# Substitutions in a minibinder against the Rho-binding antiterminator

The target is the Rho-binding antiterminator from Pirellulaceae.

Target sequence: MDEPYTPISCTFYDQLEILAMRKSPTTIRYRDAEEHEQQTTAVVVDVYSKDKQEWVKLDDGTIIRLDRLISADGHPLSGECQS

Starting binder sequence: SARRVRREYIARLRELRREAGNSAELRRLIDDTIAANITSAEEVRRGLLAILRALRRLLAAAGSDEEEERFNEQQRQTREIARINERRMALLAQ

All structures and binding changes here are computed predictions, and none has been measured in the lab.

## Step 1: L52I

Going by predicted binding, should we keep or toss L52I?

Result: Either, since predicted binding is about the same. The starting design remains the parent, meaning the best design so far, on which the next step is built.

In helix 3 of the binder, L52 rests against the target's E17 and M21. Isoleucine is the same size but branches closer to the backbone, and it holds on to E17 while losing M21. The binder's R83 picks up contact with that methionine, which may offset the loss.

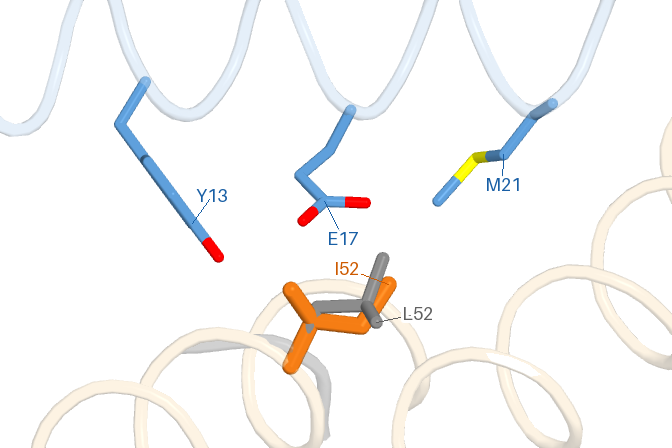
L52I beside target Y13, E17 and M21, with the old side chain in gray, the new one in orange and target residues in blue. Dashes in these pictures mark polar contacts in a single prediction; a bond that most other predictions lack is treated as absent in the text.

## Step 2: R56I/A62Y

Would dropping R56I/A62Y from the panel mean missing a better predicted binder?

Result: No, drop it. Predicted binding declines sharply, and the parent stays.

The binder's R56, in helix 3, hydrogen-bonds to the backbone of target I8, lies against target Y13 and forms a salt bridge with target E54. Isoleucine, short and uncharged, retains only the contact with Y13. In the binder loop that follows, A62 makes a backbone hydrogen bond to target K52, whereas Y62 has no lasting contact with the target.

New contacts from binder R79 and R83 to target M21 do not rescue the design. The lost polar interactions probably explain the decline, but its cause cannot be assigned to either substitution alone.

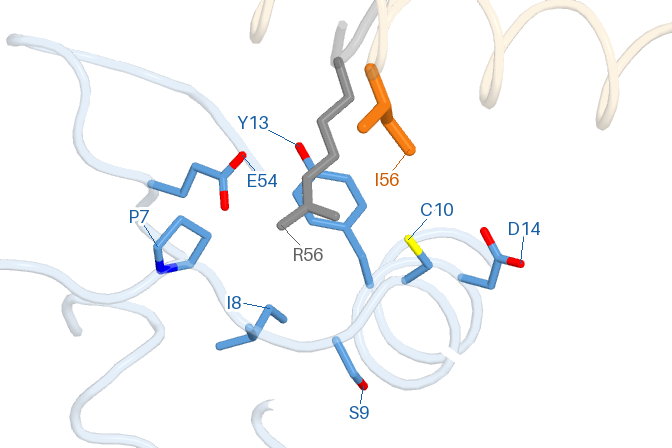
R56I with target P7, I8, S9, C10, Y13, D14 and E54.

## Step 3: E68D/A82D

Is E68D/A82D predicted to improve binding, or is it a liability?

Result: Neither. The pair is neutral in the prediction and is not carried forward.

From helix 4, binder E68 lies along target S49 and K50 and hydrogen-bonds to the backbone of target D51 and K52, although this puts it near the negative charge of D51. The shorter aspartate only grazes S49 and D51, and binder N72 stops packing against S49. At binder position 82, aspartate touches target M21 as alanine does, while binder R83 gains a hydrogen bond to the backbone of target A20. That bond and reduced charge repulsion may balance what is lost.

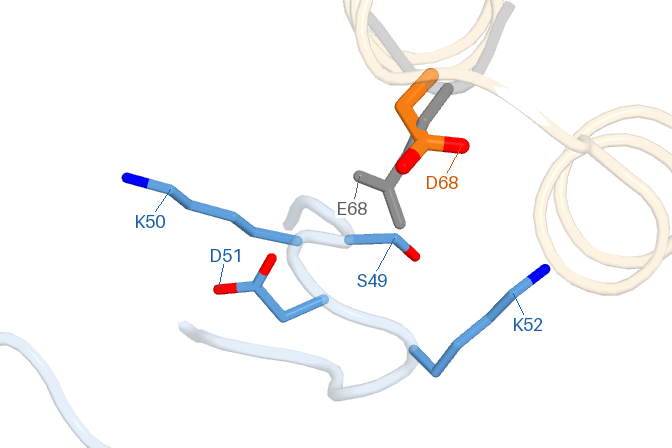
E68D next to target S49, K50, D51 and K52.

## Step 4: N72M/R79H

What is your verdict on N72M/R79H: tighter, looser or the same predicted binding?

Result: Much looser, by prediction. The parent is retained.

Both positions lie in binder helix 4. N72 sits against target Y48 and S49 and hydrogen-bonds to the S49 backbone. Binder R79 forms salt bridges with target E17 and D46, presses against target A20 and V47, and hydrogen-bonds to the V47 backbone.

The variant cannot be placed reliably on the target, so its contacts are unknown. Methionine lacks asparagine's hydrogen-bonding amide, and histidine is shorter than arginine and mostly uncharged. Either change, or both, could be responsible.

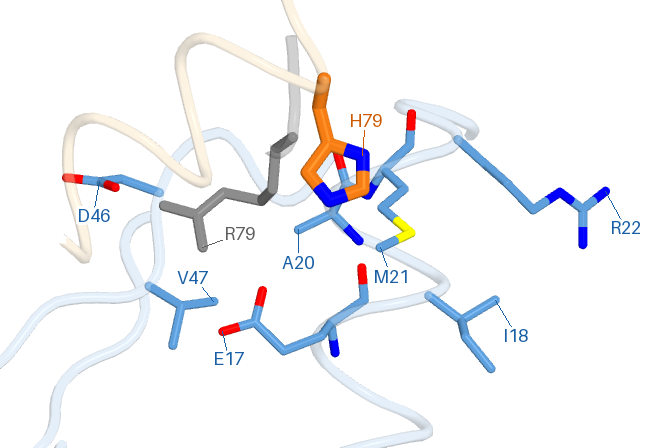
R79H, with the variant overlaid on the parent's pose, among target E17, I18, A20, M21, R22, D46 and V47.

## Step 5: Q75K

Is Q75K one to keep or toss, as far as predicted binding goes?

Result: Keep. Predicted binding improves, and this variant becomes the parent.

Q75, in binder helix 4, hydrogen-bonds to target Y13. Lysine preserves that bond and adds a salt bridge with target E17 and a hydrogen bond to the backbone of target V47. Elsewhere, binder R79 gains packing against target M21, and binder N72 loses its packing against target S49.

The likely lesson is that a site lined with a hydroxyl, a carboxylate and a backbone carbonyl suits a positively charged hydrogen-bond donor better than a neutral amide.

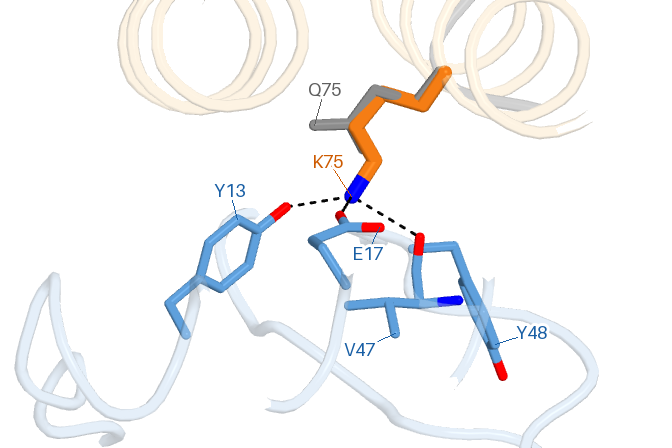
Q75K with target Y13, E17, V47 and Y48.

## Step 6: R45E/A54V

If we leave R45E/A54V off the panel, do we miss a better predicted binder?

Result: Yes, keep it. It is predicted to bind better, so both substitutions join Q75K in the parent.

Binder R45, in helix 3, holds a positive charge near the target's equally positive R22. Glutamate turns that pairing into a salt bridge and also rests against target M21. Binder position 54, in the same helix, makes no persistent target contact as either alanine or valine. The charge reversal is the more visible explanation, but neither substitution is tested alone, so the gain belongs to the pair.

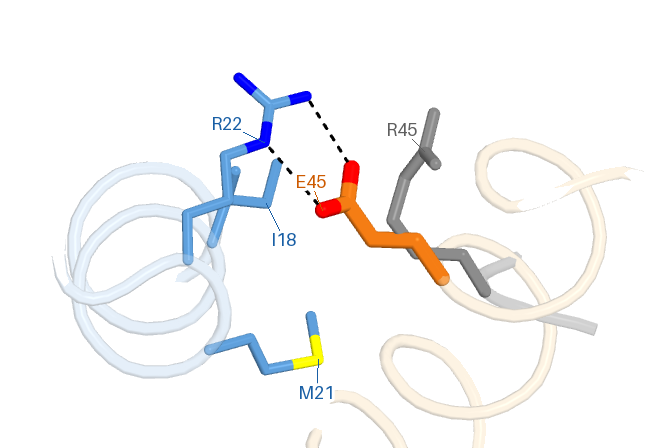
R45E near target I18, M21 and R22.

## Step 7: Y9M

Does Y9M help predicted binding, or is it a liability?

Result: Neither. The computed effect is neutral, and the parent keeps Y9.

This position in binder helix 1 does not engage the target with either side chain. Small shifts appear elsewhere, as binder E86 comes to rest on target R22 and binder E45 loses its packing against target M21, but they bring no clear net change.

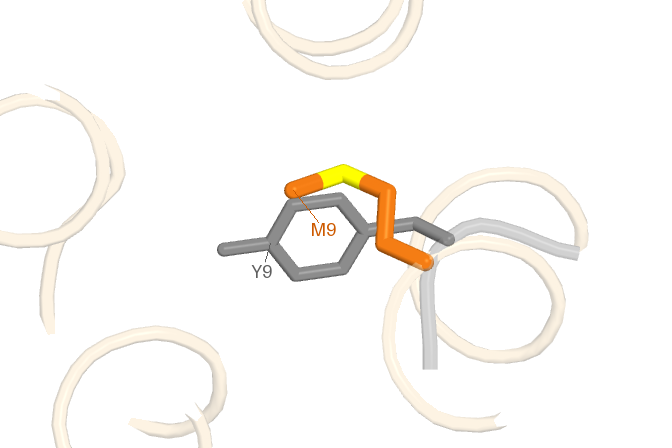
Y9M, with no target residue near enough to be drawn.

## Step 8: L52I

On the present parent, does L52I give tighter, looser or the same predicted binding?

Result: About the same, by prediction, so L52 stays.

As in step 1, isoleucine in binder helix 3 keeps contact with target E17 and gives up target M21. This time no new contact appears elsewhere. That suggests the contact between this position and M21 is dispensable by itself, and that the compensation proposed earlier may not be needed.

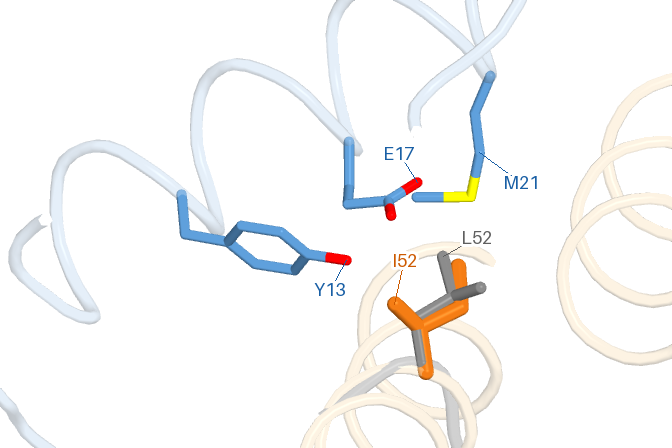
L52I on the present parent, beside target Y13, E17 and M21.

## Step 9: L59A

Would you keep or toss L59A on predicted binding?

Result: Either. Modelled binding is essentially unaffected, and the parent does not change.

L59, late in binder helix 3, leans on target S49. Alanine only brushes target S49 and K52. Shrinking a leucine is often costly when it fills a hydrophobic pocket, but its partner here is a small polar serine, so the contact probably contributes little.

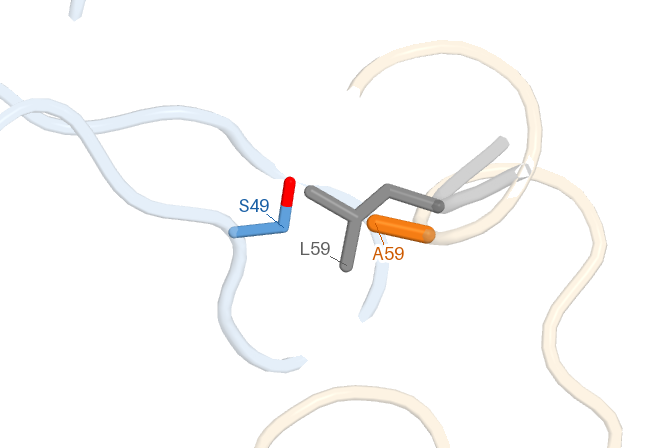
L59A beside target S49.

## Step 10: E19L/L59A

Suppose we drop E19L/L59A. Are we passing over a better predicted binder?

Result: No, it is expected to bind about the same, and neither substitution is kept.

Binder position 19, in helix 1, has no stable target contact as glutamate or leucine. Alanine at binder position 59 again reduces the packing against target S49 to a light touch, while binder R56 gains packing against target E54. The outcome agrees with L59A alone and suggests that E19L adds little.

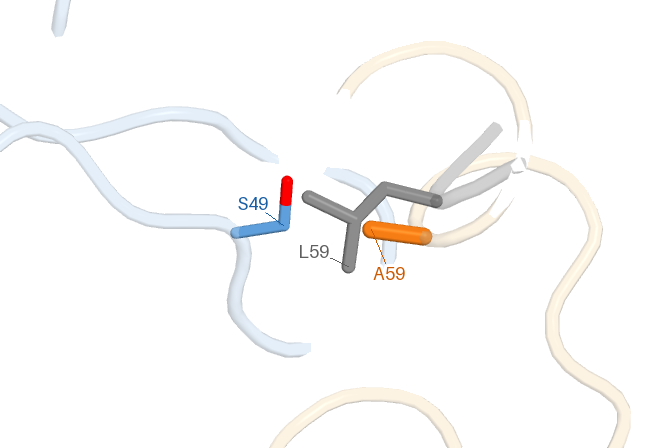
L59A in the paired variant, with target S49.

## Step 11: L48V

Is L48V an improvement or a liability for predicted binding?

Result: It is a liability. Predicted binding worsens, so the parent keeps L48.

Both leucine and valine at this position in binder helix 3 touch target M21. The differences show up farther along the helix, where binder L52 loses its packing against M21 and binder R53 loses its packing against target D14.

Valine is shorter and less favorable in helices, so it may alter how this stretch sits on the target. Since L52I gives up the same M21 contact without a penalty, that loss alone is unlikely to be the explanation.

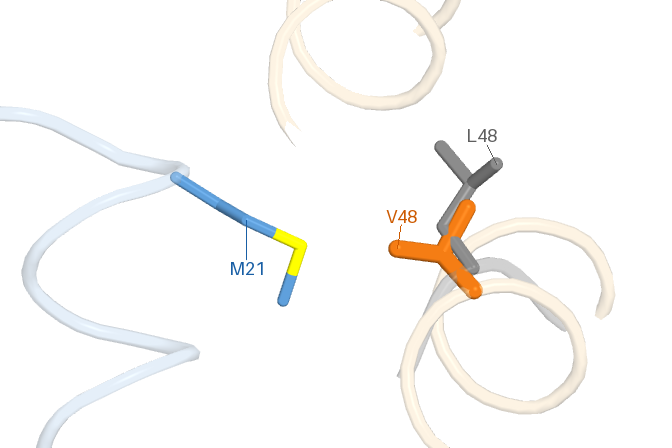
L48V next to target M21.

## Step 12: E86M

How do you call E86M: tighter, looser or the same in the prediction?

Result: Tighter, as computed. E86M joins R45E/A54V/Q75K in the parent.

E86, in binder helix 4, has no steady partner on the target, and methionine only skims target R22. Meanwhile binder E45 loses its packing against target M21, and binder R79 comes near the like charge of target K23. These contacts do not explain the gain. Removing a negative charge or adding a flexible nonpolar side chain at the rim might help, but that is conjecture.

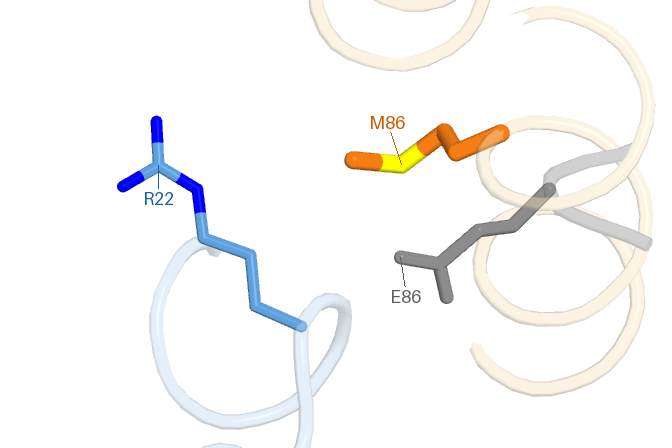
E86M near target R22.

## Step 13: R53A

For predicted binding, is R53A a keep or a toss?

Result: Toss. Predicted binding worsens, and R53 stays.

From binder helix 3, R53 lies against target D14 and forms a salt bridge with it. Alanine has neither the reach nor the charge, and it makes no lasting target contact. Binder R79 also loses its hydrogen bond to the backbone of target V47, although it is no longer close to target K23, and binder M86 settles against target R22. Losing the interaction with D14 is the most direct candidate for the decline.

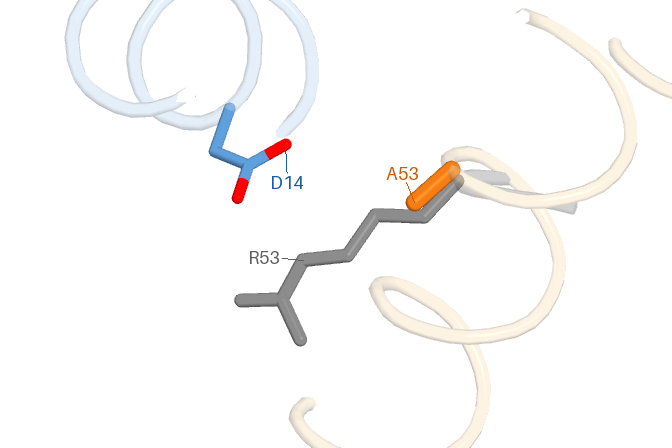
R53A with target D14.

## Step 14: R53K

Would cutting R53K from the panel cost us a better predicted binder?

Result: No, its predicted binding is about the same, and the parent keeps arginine.

Lysine at binder position 53 preserves both the packing and the salt bridge with target D14. Read alongside R53A, this suggests that the position needs a long, positively charged side chain, with no special requirement for arginine's guanidinium group.

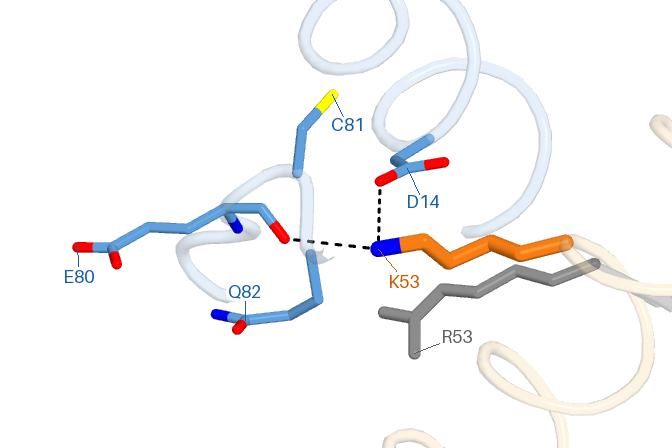
R53K with target D14, E80, C81 and Q82.

## Step 15: E19F

Does E19F improve modelled binding, or does it count against the design?

Result: Neither. It is predicted to be neutral and is not carried forward.

Phenylalanine in binder helix 1 finds no consistent target contact, just like the glutamate it replaces and the leucine of step 10. Acidic, aliphatic and aromatic side chains fare alike here, presumably because the position lies outside the interface.

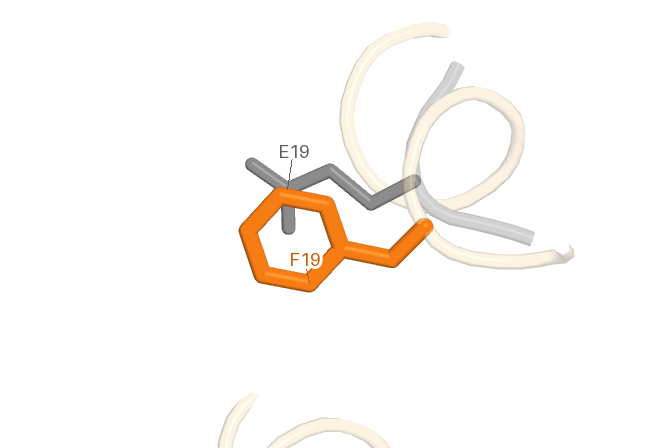
E19F, with no target residue within drawing distance.

## Step 16: R87E

What is the verdict on R87E: is predicted binding tighter, looser or the same?

Result: About the same in the prediction, so R87 remains.

Neither arginine nor glutamate at this position in binder helix 4 holds a contact with the target. Target R22 and K23 are in the vicinity, but no salt bridge forms. The same charge reversal at binder position 45 does produce one, which suggests that an opposite charge has to be well placed to be useful.

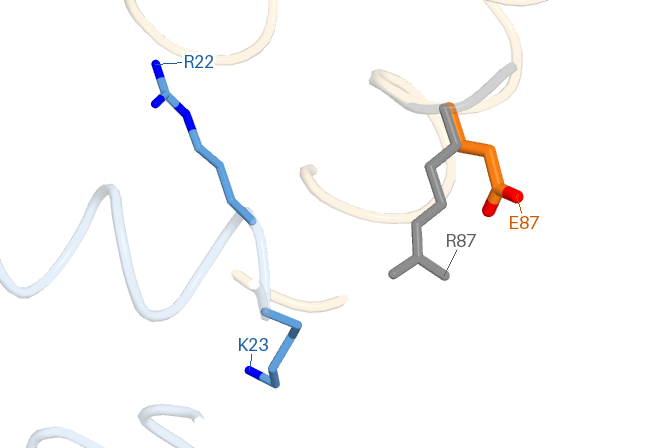
R87E with target R22 and K23.

## Step 17: L49V

Judging by predicted binding, do we keep or toss L49V?

Result: Either. Computed binding hardly moves, and the parent keeps L49.

In binder helix 3, L49 nestles against target D14, I18 and M21. Valine reaches the same residues, and binder R83 gains contact with M21. The preserved packing probably explains the tolerance. The identical swap next door, L48V, is predicted to hurt, so even conservative substitutions have to be judged position by position.

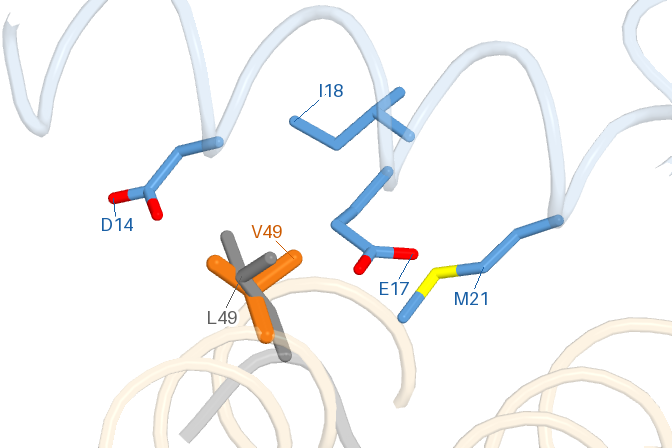
L49V among target D14, E17, I18 and M21.

## Step 18: R76N

If R76N comes off the panel, does a better predicted binder go with it?

Result: No, it is modelled to bind about as well as the parent, which stays.

R76, in binder helix 4, rests on target D46 and forms a salt bridge with it. Asparagine makes only glancing contact, and binder E68 loses its hydrogen bond to the backbone of target K52. This salt bridge appears easier to spare than the one from binder R53, perhaps because binder R79 also pairs with D46.

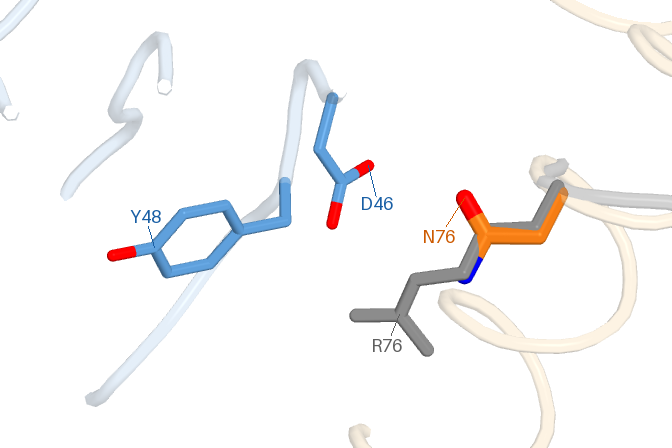
R76N beside target D46 and Y48.

## Step 19: L59I

Is L59I expected to improve binding, or to be a liability?

Result: Neither. The prediction is neutral, and L59 is retained.

Isoleucine in binder helix 3 sits against target S49 just as leucine does. Since alanine is tolerated too, neither size nor branching seems to matter much among the nonpolar side chains tried here.

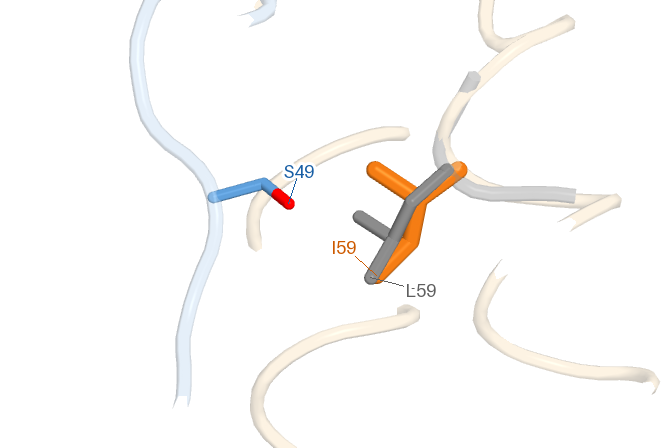
L59I next to target S49.

## The final design and what the target wants

The best design overall carries R45E/A54V/Q75K/E86M. It is predicted to bind far better than the starting design, and its interface is modelled with confidence.

Final binder sequence: SARRVRREYIARLRELRREAGNSAELRRLIDDTIAANITSAEEVERGLLAILRVLRRLLAAAGSDEEEERFNEQKRQTREIARINMRRMALLAQ

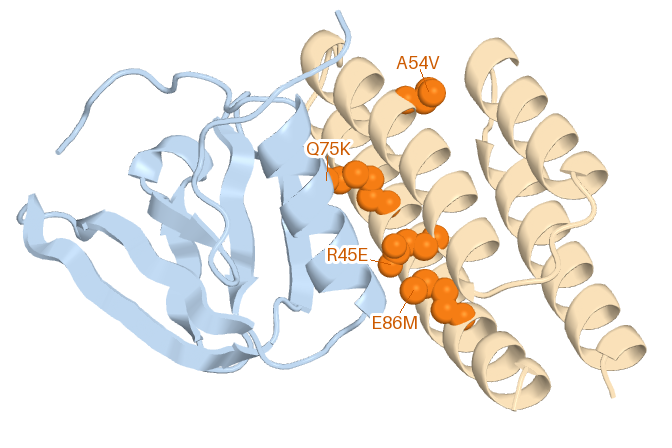
The whole final complex, with the target in pale blue, the binder in pale orange and the side chains that differ from the start as orange spheres.

The predictions favor a binder whose helices 3 and 4 bring long, positive side chains to the target's acidic residues. The clearest cases are lysine at binder position 75, meeting target Y13, E17 and the V47 backbone, and arginine or lysine at binder position 53, meeting target D14. Binder R56, paired with target E54, and binder R79, paired with target E17 and D46, also look worth preserving, as do the hydrogen bonds from binder A62 and N72. The evidence for these comes only from paired substitutions.

Around target I18 and M21, the predictions favor nonpolar packing, with leucine at binder position 48, leucine or valine at 49, and leucine or isoleucine at 52. Near target R22, they favor glutamate at binder position 45, tested only together with V54, and methionine over glutamate at binder position 86, for reasons that remain unclear. Binder positions 9, 19, 59, 76 and 87 tolerate the substitutions tried, as do 68 and 82 when changed together.

By these predictions, a designer should avoid removing the partner of target D14, shortening binder L48 to valine, or replacing the polar network as R56I/A62Y and N72M/R79H do. A positive charge directly facing target R22 is probably also best avoided.